# Redesigning a nanobody against a Campylobacter metallophosphoesterase

Target, a Campylobacter metallophosphoesterase: MSVYLCSDLHGDFKGFKRLLDKVAFKPNSNKIYILGDIIDRGKENIALLEYIMSLYESGCASVIKGNHELFLERYLRGELSSKQWSAWGGFGTFNELCKLSSHQKARIFDFVSTLPHFIELEAASKPCVLTHAGLMADFLVENNGKISVLKSLQKALNFDEFEFLISPDIHYMSHAELARLDKYLFVGHVPTFQLDINGQNYIIKNEFYTDLDSGSGYSGGRVCALRLDDMKEFYA

Starting nanobody, numbered sequentially along the chain: EVQLVESGGGLVQTGDSLRLSCAASGSDLEFVTSAWFRQAPGKQRELVARVSFDDDTKYADFAKVRFTISRDTAKQTVYLQMSSLRPEDTAVYYCAVLYDHRRYWGQGTQVTVSS

A model of the two together, with the target as the first chain:
């Protein structure tokens, strides 16, 4: 059973379908984890979300909450205006959502409001953690000279769900701090072209974490998948 | 380019109040998260308070009763109103915003609370 990771699809439904074709994804024997930000910026935000909900319901997909799923949730609660959401790329999603019935909106609300914020897995017999954005540097929990990834994520989440989902801090933590992490992380949220010295949109792997946001929803961006079994990268 | 300039620090007595200001440019505070952090000598920097783009506020436990974060988006300014100041509040106070996947910081303003 092959396990795939992807993130930050941002409404690129056609790209996601090409990606599944490229990896020859088999719903009965494969699993895909989507590290949030399914919607906003792209052309087919709600259609992609509903497709992923169907994969989730069939048992072949798991979804981690991203900040854009939080925006949708807060909009549906009446806690975020369409103007505020549009400032973060939500204009297209808002327009698509407005065409849905109350029943369809309720199903979407139930899905995004119950998403987990992080998931622990094993990769190559080592523990790893999947989350949307990563650690918050001011909320690290130390135990015996090491940083507990799970407790640090939980502490940050308990403080502020929104700050947790948008924190860029993992990308600016020192090598000495990162070397003390007790588990490897897979993240998205910050598109890799903003981190890469040459501005490229590839998965970034380092000794301590991997960033899977290959810039979908931005000009020149793409969707990607990582096969967790052997760390092979796929781009569409 | 995001720039943040703090002001309003100084030397005060225990029990006094003080209002810090942070003038922001290069971003629109209406659409970003703004925060105050502090760092006392020999200690790690710690969050004091933050205000999100939708005016939701969060406070560290030590700040919940005595401090108020606010902002004026027309003036592009973030405030920290501090009351009932104690010597342990002595620190450099930093304004920060989170914009386009980066945290931007001011140079800081010193607050010293004498007993």
């Amino acid at each position: 059973m092959s396990v795939y990771l992807c993130s930050d699809l941002h409404g690129d439904f056609k790209g996601f379908k090409r990606l599944l074709d490229k990896v020859a994804f088999k719903p009965n024997s494969n699993k895909i984890y989507i590290l949030g930000d399914i919607i906003d910026r792209g052309k087919e935000n709600i259609a992609l979300l509903e497709y992923i909900m169907s994969l989730y319901e069939s048992g072949c997909a798991s979804v981690i909450k991203g900040n854009h799923e939080l925006f949708l949730e807060r909009y549906l609660r009446g806690e975020l205006s369409s103007k505020q959401w549009s400032a973060w790329g939500g204009f297209g999603t808002f327009n698509e959502l407005c065409k849905l019935s109350s029943h369809q909106k309720a199903r979407i609300f139930d899905f995004v409001s119950t998403l987990p914020h992080f998931i622990e897995l094993e990769a190559a017999s080592k523990p790893c953690v999947l989350t949307h954005a990563g650690l918050m540097a001011d909320f690290l929990v130390e135990n015996n000279g090491k940083i507990s990834v799970l407790k640090s994520l939980q502490k940050a989440l308990n403080f502020d769900e929104f700050e947790f989902l948008i924190s860029p801090d993992i990308h600016y933590m020192s090598h000495a701090e990162l070397a003390r992490l007790d588990k490897y992380l897979f993240v998205g949220h910050v598109p890799t072209f903003q981190l890469d010295i040459n501005g490229q949109n590839y998965i970034i792997k380092n000794e301590f974490y991997t960033d899977l946001d290959s810039g979908s929803g931005y000009s020149g961006g793409r969707v990607c998948a990582l096969r967790l079994d052997d760390m092979k990268e796929f781009y569409a | 380019e995001v720039q943040l300039v703090e002001s309003g620090g100084g030397l005060v007595q225990t029990g006094d109040s003080l209002r810090l200001s942070c003038a922001a440019s290069g971003s629109d505070l209406e659409f970003v998260t703004s925060a105050w952090f502090r760092q006392a000598p020999g200690k790690q920097r710690e969050l004091v308070a933050r205000v999100s783009f939708d005016d939701d506020t969060k406070y560290a436990d030590f700040a919940k009763v005595r401090f108020t974060i606010s902002r004026d988006t027309a003036k592009q300014t973030v405030y920290l109103q501090m009351s009932s100041l104690r010597p342990e509040d002595t620190a450099v106070y930093y304004c920060a915003v989170l914009y386009d996947h980066r945290r931007y910081w001011g140079q800081g303003t010193q607050v010293t609370v004498s007993s």

All structures and binding effects here are a model's predictions, not measurements.

## 1. What do D54E and D100M do together?

The binder's Asp54 forms a salt bridge with target Arg74, and its Asp100 hydrogen-bonds to target Gln194. The pair is predicted to diminish binding sharply. Glu54 keeps the bridge and reaches target Leu80, but Met100 only grazes Gln194, and hydrogen bonds to target Trp88 and His189 disappear. Those polar losses may explain the drop.

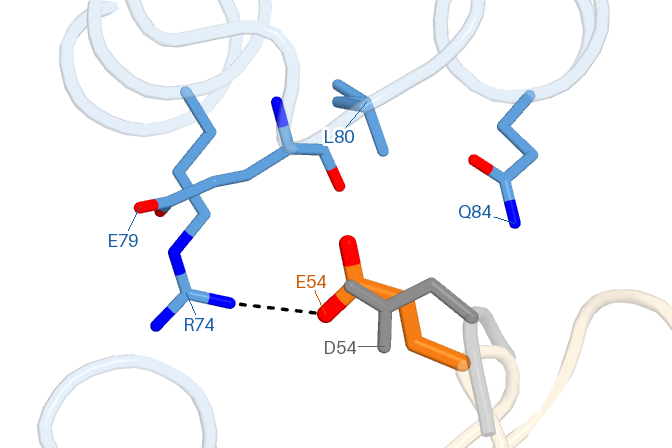
D54E, with the old side chain gray, the new one orange, and target Arg74 and Leu80 blue. Dashes in these pictures mark polar contacts in a single prediction; the text goes by what most predictions agree on, which may be fewer bonds.

## 2. How does L98I affect binding?

Binder Leu98, in CDR3, rests against target Ile166 and Pro168. Predicted affinity is higher with isoleucine, making this the best design so far. Ile98 touches the same residues, so the contacts offer no clear explanation, though branching nearer the backbone may suit this nonpolar patch.

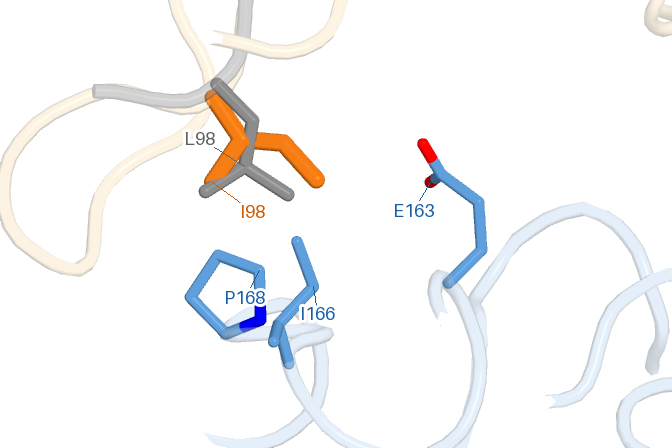
L98I beside target Ile166 and Pro168.

## 3. What happens with F53V and D54Y?

In the binder's CDR2, Phe53 lies against target Leu80, Gln84, Trp88 and Phe162, while Asp54 pairs with Arg74. The predicted effect is negative. Val53 makes a backbone hydrogen bond to Gln84 but loses Leu80, and Tyr54 trades the salt bridge for packing against Arg74, Leu80 and Phe162. Valine may be too small here, though neither substitution is tested alone.

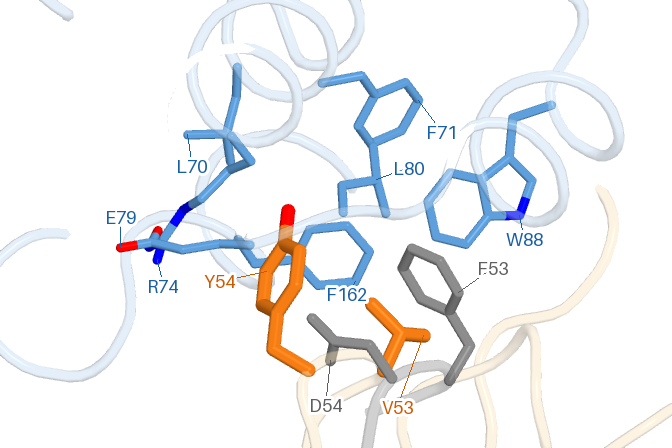
F53V and D54Y among target Arg74, Leu80, Trp88 and Phe162.

## 4. How do S52G and D100L fare?

Binder Ser52 touches target Phe162, and Asp100 bonds to target Gln194. This variant is expected to be a weaker binder. Gly52 has no consistent contact, and Leu100 cannot replace the side-chain hydrogen bond. Either loss could be responsible.

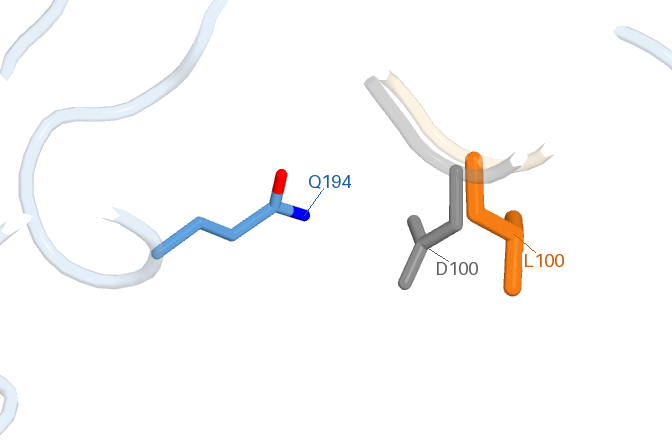
D100L near target Gln194.

## 5. What if I98L is paired with H101F?

Binder Ile98 contacts target Ile166 and Pro168. Binder His101 sits against target His189, Val190, Pro191 and Gln194, hydrogen-bonding to Gln194 and the His189 backbone. Predicted affinity is much lower. Leu98 keeps its partners but reverses the earlier gain. Phe101 adds contact with target Tyr218 yet forfeits both hydrogen bonds, probably compounding the cost.

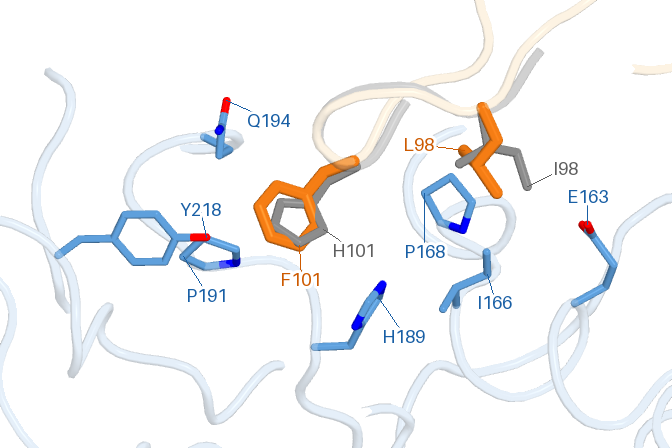
H101F and I98L with target Ile166, Pro168, His189 and Gln194.

## 6. What comes of R50T with D100F?

The binder's Arg50 forms a salt bridge with target Asp160, and its Asp100 bonds to Gln194. By the model, this design is less likely to bind. Thr50 touches target Phe159, Phe100 meets target Gln194 and Tyr218, and binder Arg103 loses its bridge to target Glu163. The new packing seems a poor exchange for polar pairings.

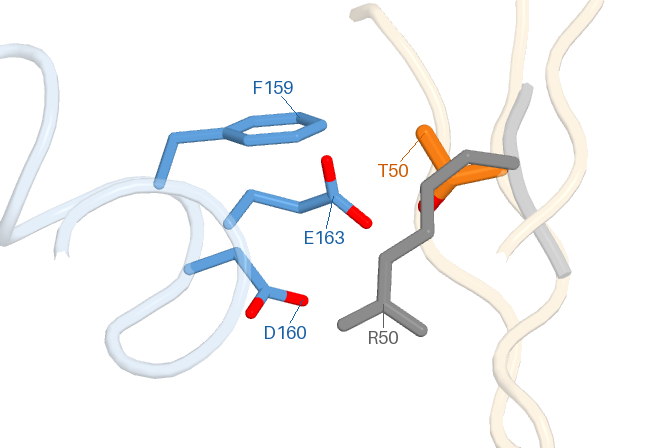
R50T near target Phe159, Asp160 and Glu163.

## 7. What is the effect of F53L and K58F?

Binder Phe53 nestles among target Leu80, Gln84, Trp88 and Phe162, while Lys58 lies along target Phe159 and Asp160. The predicted effect is strongly negative. The model cannot place the nanobody reliably, so contacts cannot show whether losing the ring or the charge matters more.

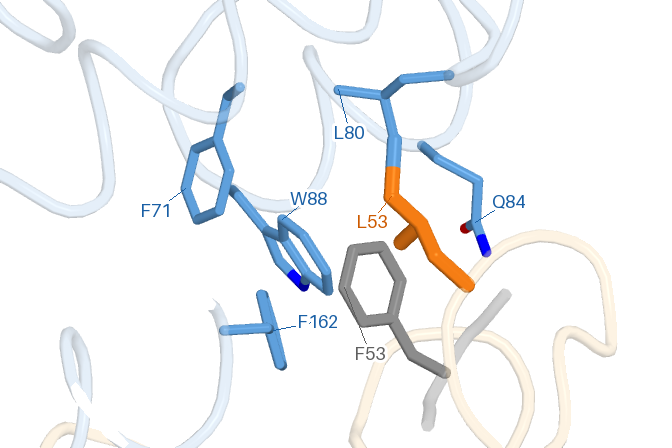
F53L with target Leu80, Gln84, Trp88 and Phe162.

## 8. How does F31Y compare?

Phe31, in the binder's CDR1, leans on target Ala87. Predicted affinity is about the same, and the substitution is not kept. Tyr31 still touches Ala87, and its hydroxyl apparently finds nothing useful to do.

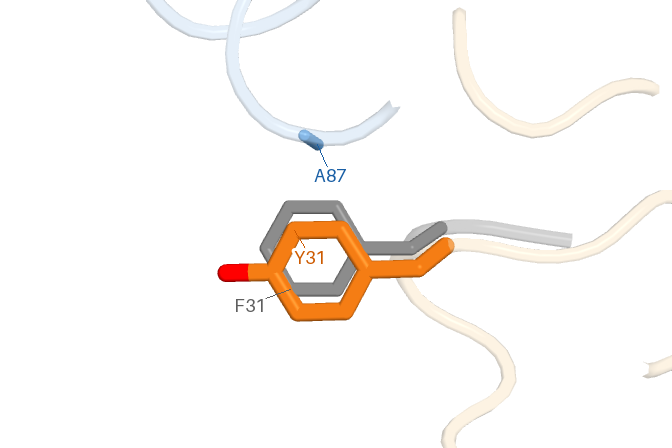
F31Y beside target Ala87.

## 9. What does R103M do?

Binder Arg103 forms salt bridges with target Glu163 and Asp169. Methionine is predicted to diminish binding greatly. No dependable arrangement of the complex emerges, plausibly because a neutral chain cannot balance the two acids.

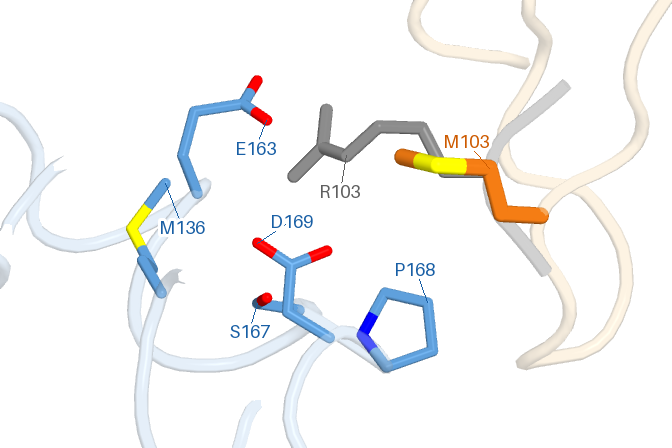
R103M near target Glu163 and Asp169.

## 10. And what about R103S?

A small polar residue now replaces the same binder arginine between target Glu163 and Asp169. The design is far less likely to bind, by the model, and its placement is again uncertain. Both trials suggest that this position needs positive charge and reach.

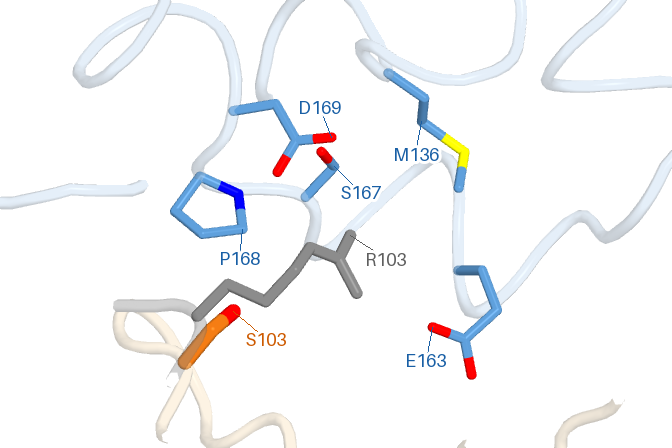
R103S near target Glu163 and Asp169.

## 11. How does K58I play out?

Binder Lys58 runs alongside target Phe159 and Asp160. With isoleucine, a much weaker binder is expected. Ile58 retains Phe159 but loses Asp160. Lysine may fit because it offers both a hydrocarbon stem for the ring and a positive tip near the acid.

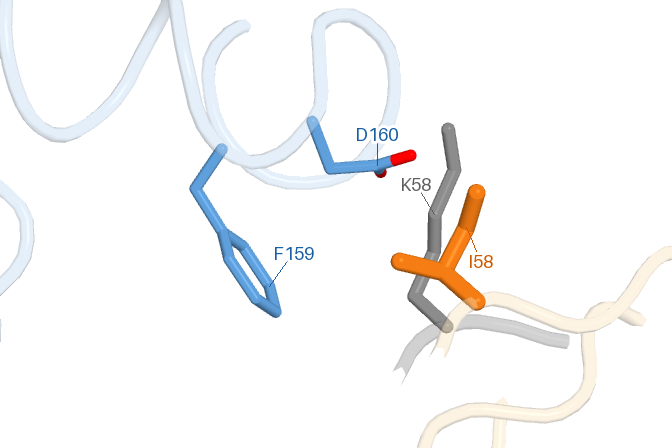
K58I beside target Phe159 and Asp160.

## 12. What follows from I98M?

The binder's Ile98 covers target Ile166 and Pro168. Methionine gives lower predicted affinity. Its partners are unchanged and leave the result unexplained, although a flexible chain may fit less snugly than compact isoleucine.

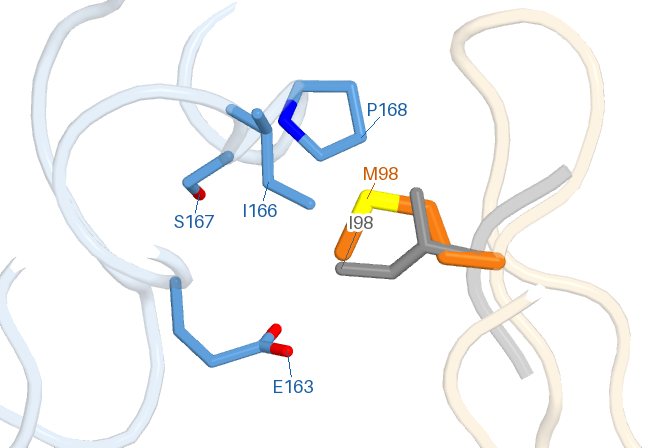
I98M against target Ile166 and Pro168.

## 13. What happens when D54L joins D100N?

Both binder aspartates are replaced, one paired with target Arg74 and the other bonded to target Gln194. The predicted effect is roughly neutral, so the best design so far still carries only L98I. Leu54 meets target Leu80 and Gln84, binder Asp56 takes over the Arg74 bridge, and Asn100 preserves the hydrogen bond. That bond appears to matter more than charge at position 100.

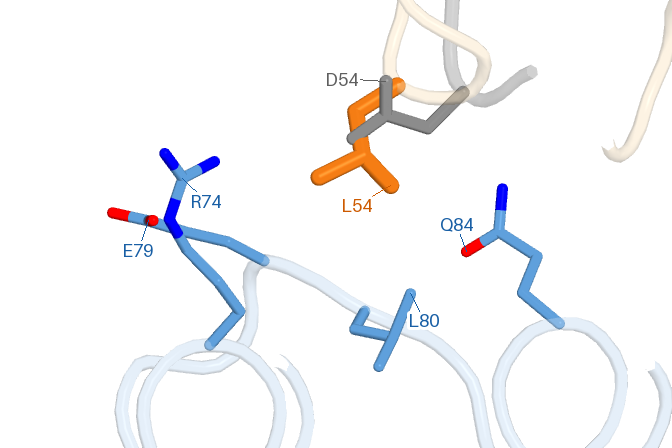
D54L among target Arg74, Leu80 and Gln84.

## 14. How does H101Y fare?

Binder His101 touches target His189, Val190, Pro191 and Gln194, hydrogen-bonding to the first and last. Tyrosine is expected to bind about equally well and is not adopted. It keeps the packing and loses those bonds, but contacts and hydrogen-bonds to target Tyr218. This may provide compensation that phenylalanine cannot.

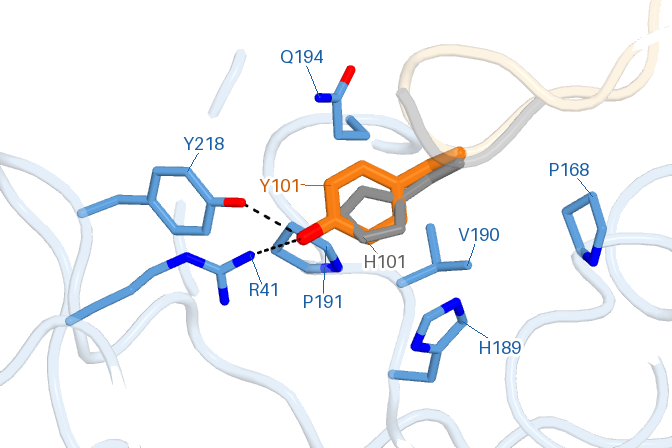
H101Y with target His189, Pro191, Gln194 and Tyr218.

## 15. What do T33S and D54Y do together?

Binder Thr33 only brushes target Phe162, Glu163 and Ile166, while Asp54 bridges to Arg74. The pair is predicted to boost binding and joins L98I in the best design so far. Ser33 hydrogen-bonds to Glu163. Tyr54 hydrogen-bonds to Arg74 and lies against it and target Leu80 and Phe162. Either substitution may contribute. In trial 3, Tyr54 lacks this bond and has valine as its neighbor, which may explain the different outcome.

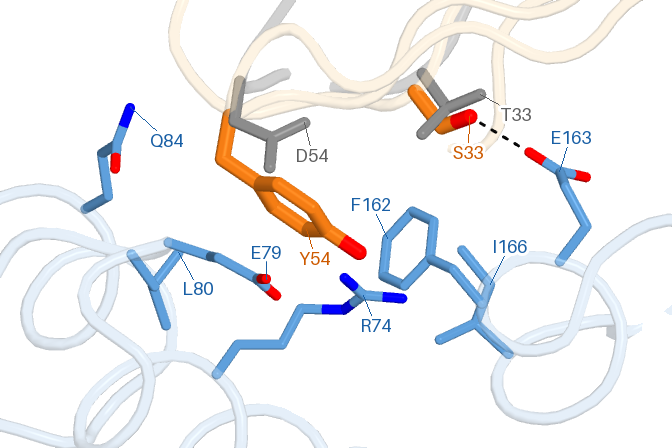
D54Y and T33S with target Arg74, Leu80, Phe162 and Glu163.

## 16. What about Y54F with H101K?

The binder's Tyr54 hydrogen-bonds to target Arg74, and its His101 to target His189 and Gln194. Predicted affinity is lower. Phe54 extends its packing to target Leu70 and Phe71, but all those hydrogen bonds vanish, and Lys101 approaches the positive target Arg41. Lost bonds and charge repulsion are both plausible causes.

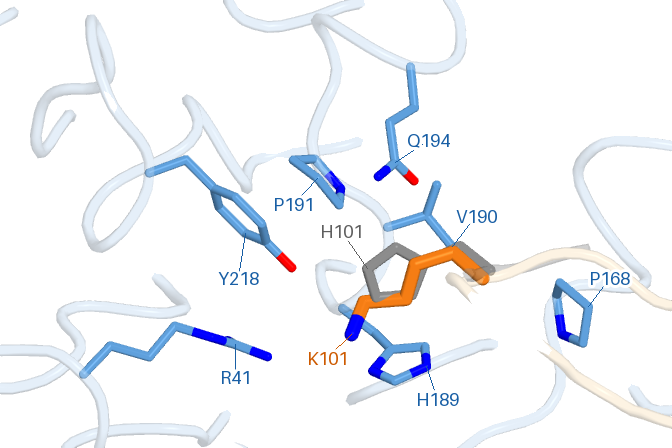
H101K near target Arg41, His189 and Gln194.

## 17. How do Y54P and I98F affect the design?

Binder Tyr54 contacts target Arg74, Leu80 and Phe162, and Ile98 contacts target Ile166 and Pro168. The result is expected to be a far weaker binder. Pro54 retains only Leu80, Phe98 keeps both partners, and salt bridges to target Lys83 and Asp138 disappear elsewhere. Proline's rigidity or phenylalanine's bulk may shift how the nanobody sits.

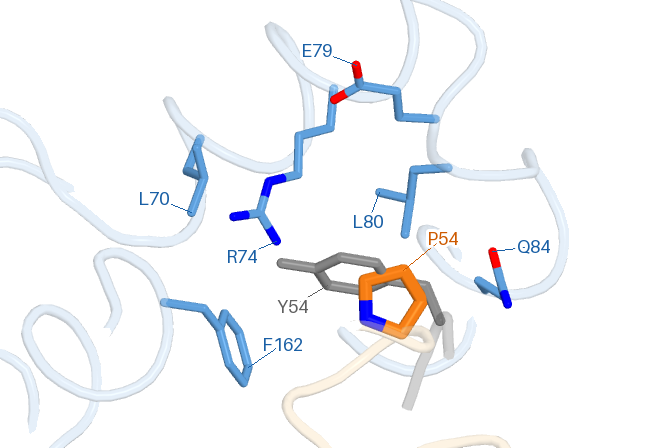
Y54P with target Arg74, Leu80 and Phe162.

## Which design comes out on top?

The design from trial 15, carrying T33S, D54Y and L98I, is the overall best. Its predicted affinity is much higher than the starting nanobody's, and its interface is modelled with confidence.

Final sequence: EVQLVESGGGLVQTGDSLRLSCAASGSDLEFVSSAWFRQAPGKQRELVARVSFYDDTKYADFAKVRFTISRDTAKQTVYLQMSSLRPEDTAVYYCAVIYDHRRYWGQGTQVTVSS

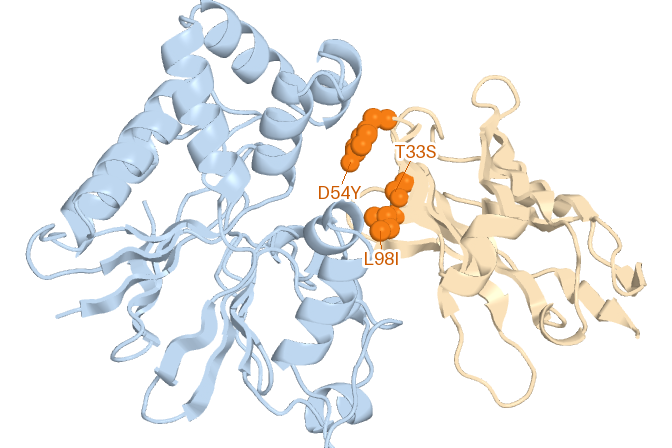
The final complex, with the target pale blue, the binder pale orange, and the T33S, D54Y and L98I side chains as orange spheres.

## What does this target want from a binder?

The predictions favor long, positive side chains facing the target's acids: binder Arg103 at Glu163 and Asp169, and binder Lys58 and probably Arg50 near Asp160. Against target Ile166 and Pro168, they prefer isoleucine at position 98 to leucine or methionine.

Evidence from paired substitutions favors aromatic binder residues Phe53 and Tyr54 around target Leu80 and Phe162, together with a small hydrogen-bonding Ser33. In CDR3, the model accepts aspartate or asparagine at 100 and a ring that can hydrogen-bond, histidine or tyrosine, at 101.

The predictions argue against removing the charge at binder positions 58 or 103. Less certainly, they disfavor a smaller residue at 53, proline at 54, a nonpolar residue at 100, and lysine at 101 beside target Arg41.